# Designing a nanobody against dihydroxyacetone kinase

The target is dihydroxyacetone kinase from Pararhizobium antarcticum, possibly one domain of it.

Target sequence: MPVLVRIGPVIAACCADIARHADRLNRLDGAIGDGDHGTNMQRGCEALLAESQRLEALPLAQSLAEAGRILVMTIGGAAGPLYGTLLMELGRAMSETSGTDDFPTAFAHAVNAVARRGKSGTGDKTLLDVLFPLSDLLAADNKFETTPAKVAALAEMTVAMRARRGRASFLGERSIGHMDPGAASCALLVAAVCREINGGRRA

Starting nanobody, numbered sequentially rather than by an antibody scheme: EVQLVESGGGLVQPGGSLRLSCAASGGTSSTSSSGWFRQAPGKEREFVAAIILSIGVTAYADSVKGRFTISADNSKNTAYLQMNSLKPEDTAVYYCAKVRPSGRVDWGQGTLVTVSS

All structures and outcomes here are computed predictions, not measurements.

## Round 1: A59V

Which way does A59V move predicted binding, compared with the starting design as reference?

Result: Downward. This swap enlarges a CDR2 side chain, but neither version docks reliably, so contacts cannot explain the drop.

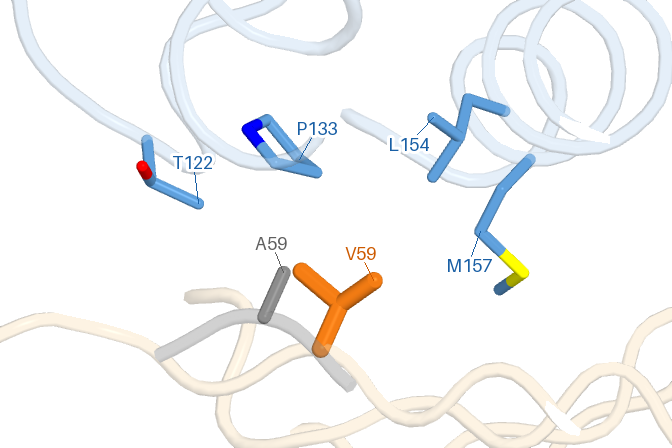
A59V near target T122, P133, L154 and M157, with the old side chain gray, the new one orange and target residues blue. Each close-up shows one of several predicted models, with close polar atoms joined by dashes; a bond that most other predictions lack is treated as absent in the text.

## Round 2: V105E

Is modelled binding enhanced by V105E?

Result: No, it is diminished. A hydrophobic CDR3 residue becomes acidic, and the binder's placement stays too uncertain to say why that hurts.

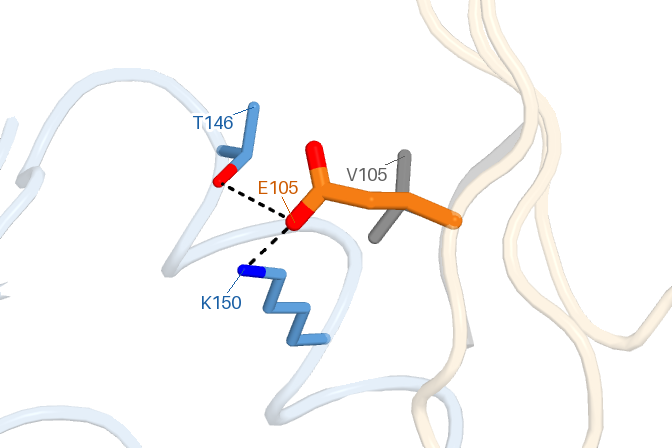
V105E near target T146 and K150, with the old binder laid onto the new pose.

## Round 3: I52L

Is I52L expected to outperform the reference?

Result: No, they perform alike. Moving the branch of this CDR2 side chain leaves the docking unresolved, and I52 stays.

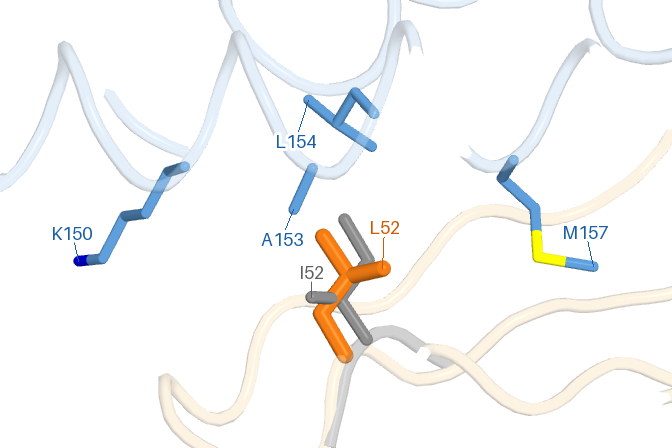
I52L near target K150, A153, L154 and M157.

## Round 4: S33T

Is S33T likely to strengthen predicted binding?

Result: No, it probably weakens it. Threonine adds a methyl group in CDR1 and keeps the hydroxyl. There is still no dependable pose to interpret.

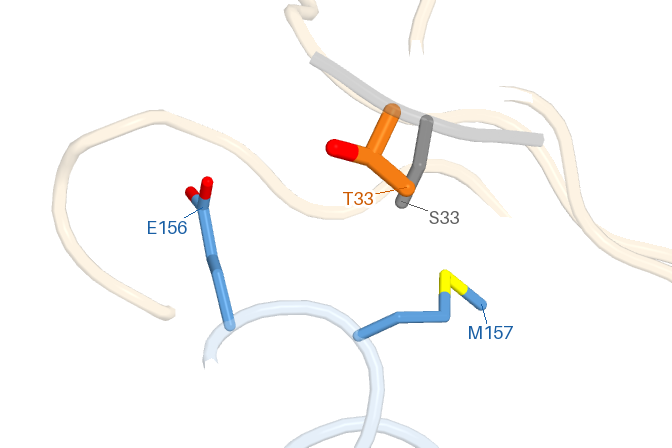
S33T near target E156 and M157.

## Round 5: S33I

How does S33I alter the computed interaction?

Result: It is greatly enhanced, and this design becomes the reference. The binder now settles into a credible pose, with I33 against target A160. Isoleucine branches like threonine but is longer and has no hydroxyl, which suggests that this spot rewards a nonpolar side chain.

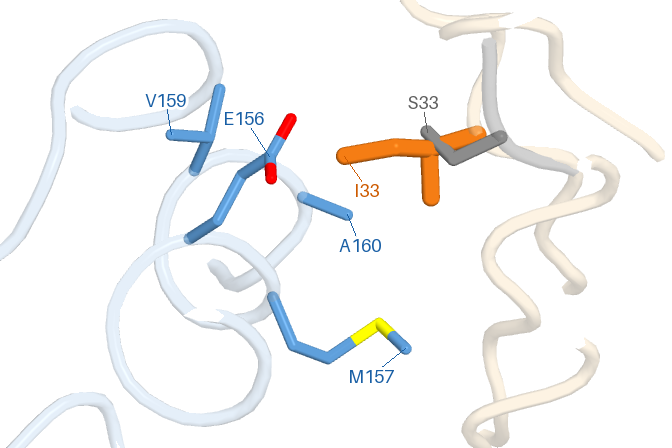
S33I near target E156, M157, V159 and A160, with the old binder laid onto the new pose.

## Round 6: I52Y

In which direction does I52Y take predicted binding?

Result: Downward. I52 lies against target A153, E156 and M157, whereas tyrosine meets L154 and M157. The pose shifts, and binder I33 loses target A160. Binder F37 trades target I176 for M157, A160 and M161, while binder R45 leaves target E173. The bulky ring may fit only by displacing the binder.

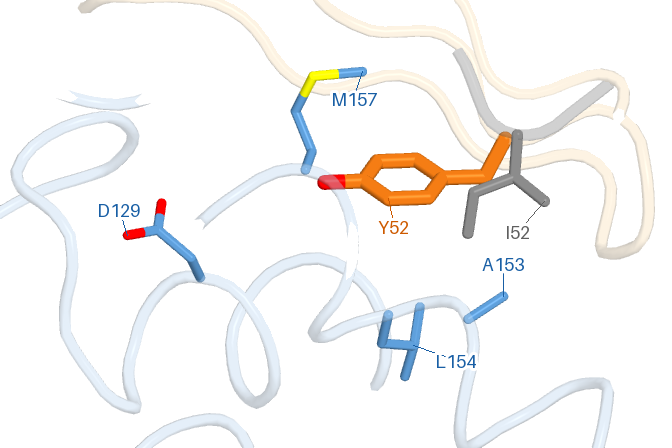
I52Y near target D129, A153, L154 and M157, with the old binder laid onto the new pose.

## Round 7: V57S

Does V57S enhance modelled binding?

Result: No, it is greatly diminished. V57 in CDR2 rests on target M157, and with serine the binder no longer docks convincingly. A small polar group probably cannot replace that hydrophobic contact.

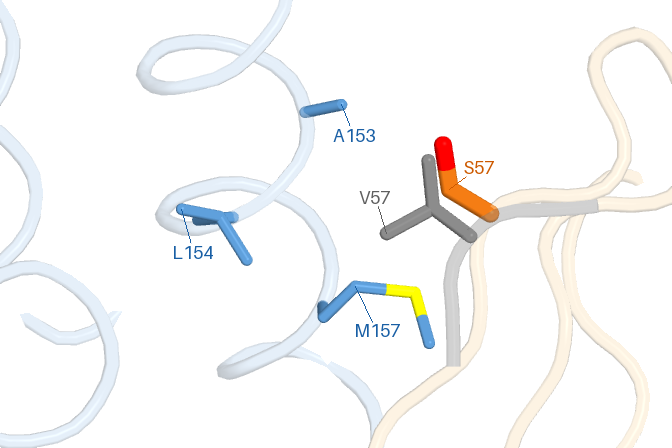
V57S near target A153, L154 and M157.

## Round 8: I33L

Is I33L predicted to outperform the reference?

Result: No, it underperforms. Leucine keeps target A160 and also reaches M157 and V159, while binder D62 gains a hydrogen bond to the backbone of target T122. These additions do not explain the decline. Isoleucine's shape may simply fit better.

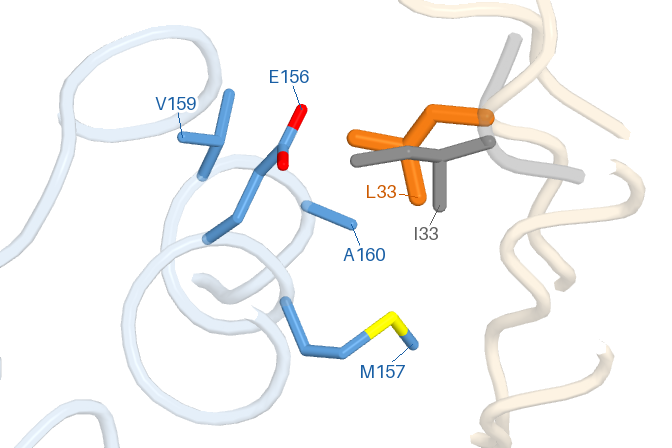
I33L near target E156, M157, V159 and A160.

## Round 9: G56D

Is G56D likely to strengthen computed binding?

Result: Yes, and it joins S33I in the reference. Neither glycine nor aspartate at this CDR2 position touches the target consistently. Nearby, target A153 passes from binder I52 to binder V57. The benefit may be indirect, since replacing a flexible glycine can restrict a loop's shape.

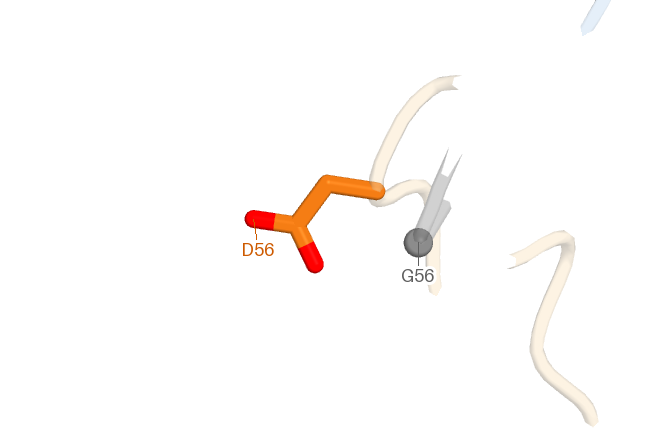
G56D, with no target residue close enough to draw.

## Round 10: I33R

What does I33R do to the predicted interaction?

Result: It greatly diminishes it. In the current reference, I33 touches target M157 and A160. Arginine keeps M157 and forms a salt bridge with target E156, but gives up A160. The pose shifts, breaking the contacts of binder F37, R45 and F47 with target I176, E173 and A160, respectively. The bridge and some new packing elsewhere apparently cannot make up for the lost fit.

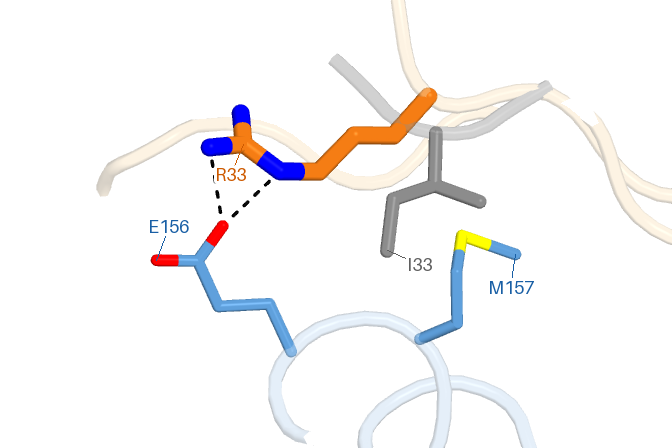
I33R near target E156 and M157, with the old binder laid onto the new pose.

## Round 11: T31D

Which way does modelled binding move with T31D?

Result: Sharply downward. Neither residue at this CDR1 position holds a lasting target contact. Binder I52 trades target E156 for A153, and binder A50 and V57 gain target M157 and L154, respectively. These changes do not readily explain so large a loss.

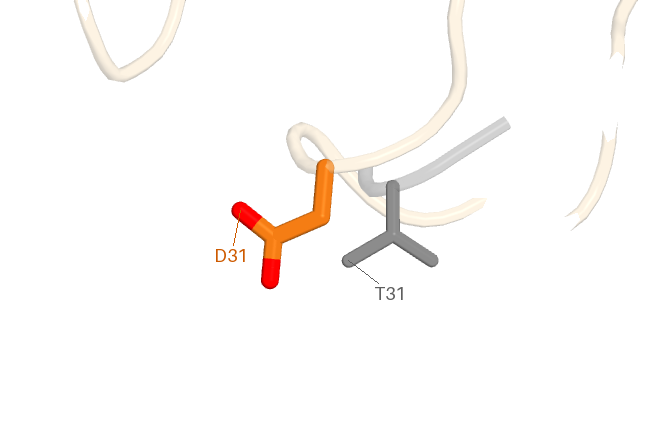
T31D, with no target residue close enough to draw.

## Round 12: A50M

Is predicted binding enhanced by A50M?

Result: No, it is diminished. A50 in CDR2 only grazes target M157 and A160. Methionine presses against M157, but the pose shifts and the same F37, R45 and F47 contacts break as in round 10. There may be too little room for a long side chain.

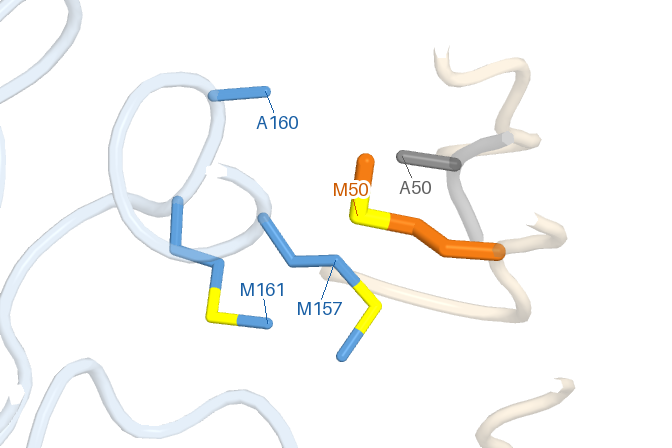
A50M near target M157, A160 and M161.

## Round 13: I33N

Is I33N expected to outperform the reference?

Result: No, it underperforms by far. Where isoleucine sits against target M157 and A160, asparagine just brushes E156 and M157, and the binder shifts again. A polar amide seems poorly suited to covering this hydrophobic patch.

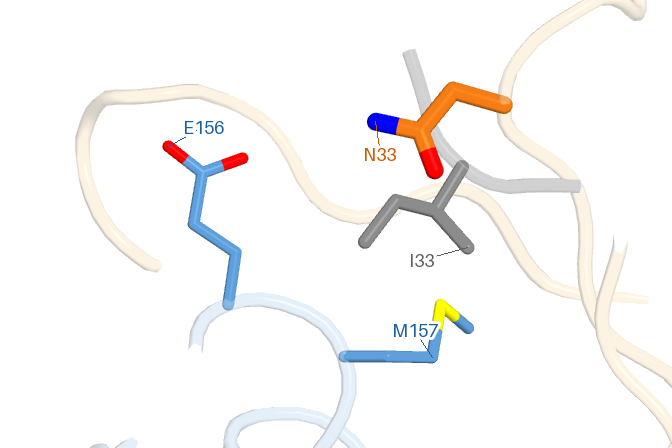
I33N near target E156 and M157, with the old binder laid onto the new pose.

## Round 14: S34T

Is S34T likely to strengthen modelled binding?

Result: No, it is probably neutral, so S34 stays. Neither CDR1 side chain engages the target steadily. The salt bridge between binder K65 and target D136 disappears, suggesting that it contributes little here.

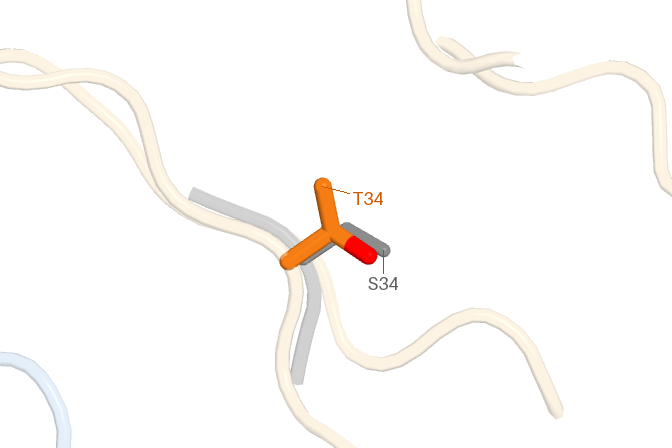
S34T, with no target residue close enough to draw.

## Round 15: I52R

How does I52R change the computed interaction?

Result: It enhances it, and the swap joins S33I and G56D in the reference. I52 touches target E156 and M157, while arginine lies along A153 and forms a salt bridge with E156. The pose shifts, with binder F37 moving onto target A160 and M161, and binder A50 onto target M157.

Similar shifts accompany losses in earlier rounds, so the charge pairing is the likelier source of the gain. Unlike I33R, this swap reaches E156 without sacrificing the isoleucine in CDR1.

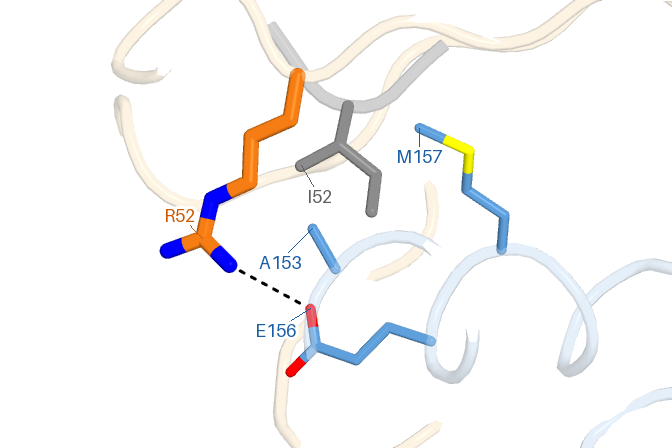
I52R near target A153, E156 and M157.

## Round 16: V57P

In which direction does V57P move predicted binding?

Result: Sharply downward. V57 now contacts target K150 and L154, whereas proline meets A153, L154 and M157. Binder F37 and A50 lose the contacts gained in round 15. F37 returns to target I176, and binder R45 picks up target E173 and a backbone hydrogen bond to R162. Proline is nonpolar too, but its rigid ring may distort CDR2.

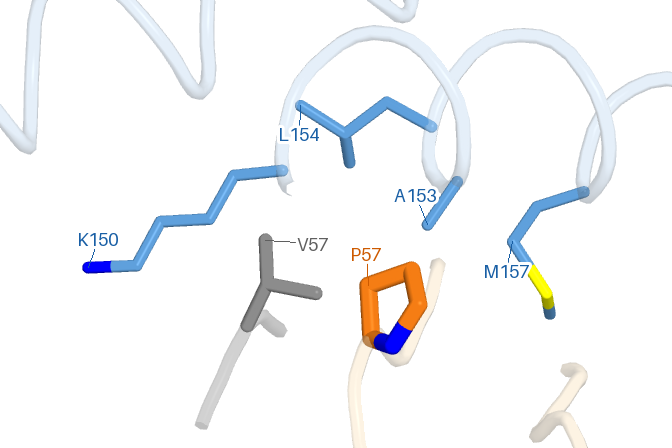
V57P near target K150, A153, L154 and M157.

## Round 17: R52N

Does R52N enhance modelled binding?

Result: No, it is greatly diminished. The shorter, neutral asparagine keeps target A153 but loses the salt bridge to E156. No other contact changes, which supports the inference that this bridge matters.

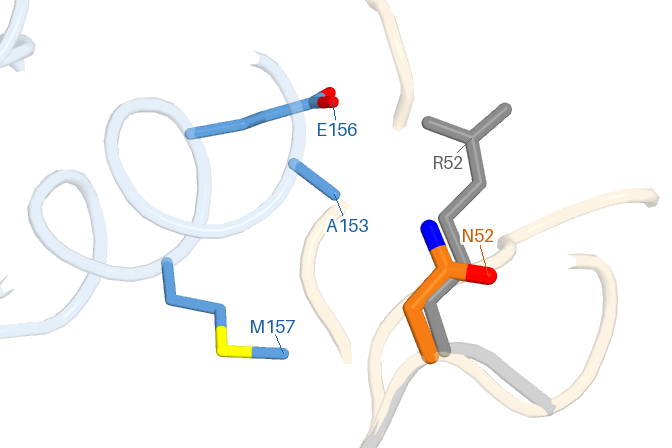
R52N near target A153, E156 and M157.

## The final design

The best design is the reference from round 15. It carries S33I, G56D and I52R, docks confidently and is predicted to bind far better than the start.

Final sequence: EVQLVESGGGLVQPGGSLRLSCAASGGTSSTSISGWFRQAPGKEREFVAAIRLSIDVTAYADSVKGRFTISADNSKNTAYLQMNSLKPEDTAVYYCAKVRPSGRVDWGQGTLVTVSS

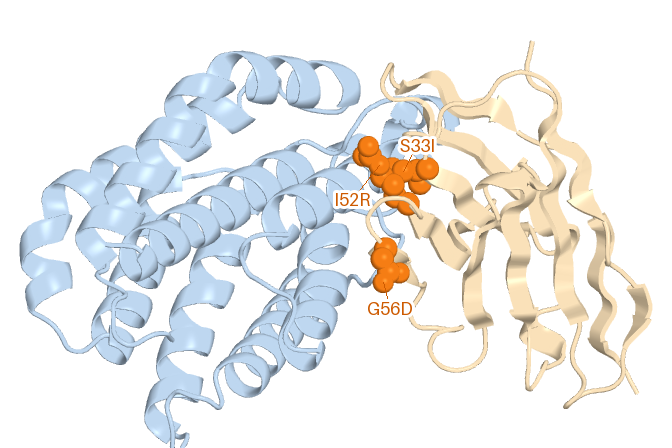
The final complex, with the target pale blue, the binder pale orange and side chains that differ from the start as orange spheres.

## What this target wants from a binder

The predictions favor nonpolar cover for the target's helical surface from A149 to A160, together with a positive partner for its E156.

At binder position 33, they favor isoleucine, which ends up against target E156 and M157. Serine, threonine, asparagine, arginine and even leucine do worse. At 52, they favor arginine, long enough to lie along target A153 and pair with E156. In CDR2 they also prefer valine at 57, against target K150 and L154, a small alanine at 50, beside target M157, and aspartate at 56, probably for an indirect reason.

The framework contributes too, though no swap tests it. Binder F37 covers target A160 and M161, and binder F47 covers target T122, G123 and M161. Binder E44 and K65 form salt bridges with target R162 and D136, respectively. In the loops, binder I55 adds hydrophobic contact with target A149 and K150, binder V99 with target V159, and binder V105 with target A160.

On the binder, the predictions argue against tyrosine or asparagine at 52, serine or proline at 57, methionine at 50 and aspartate at 31. V105E and A59V also lose, though only before the binder has a settled pose. Extra contacts alone are a poor guide, since several swaps add them and still lower predicted binding.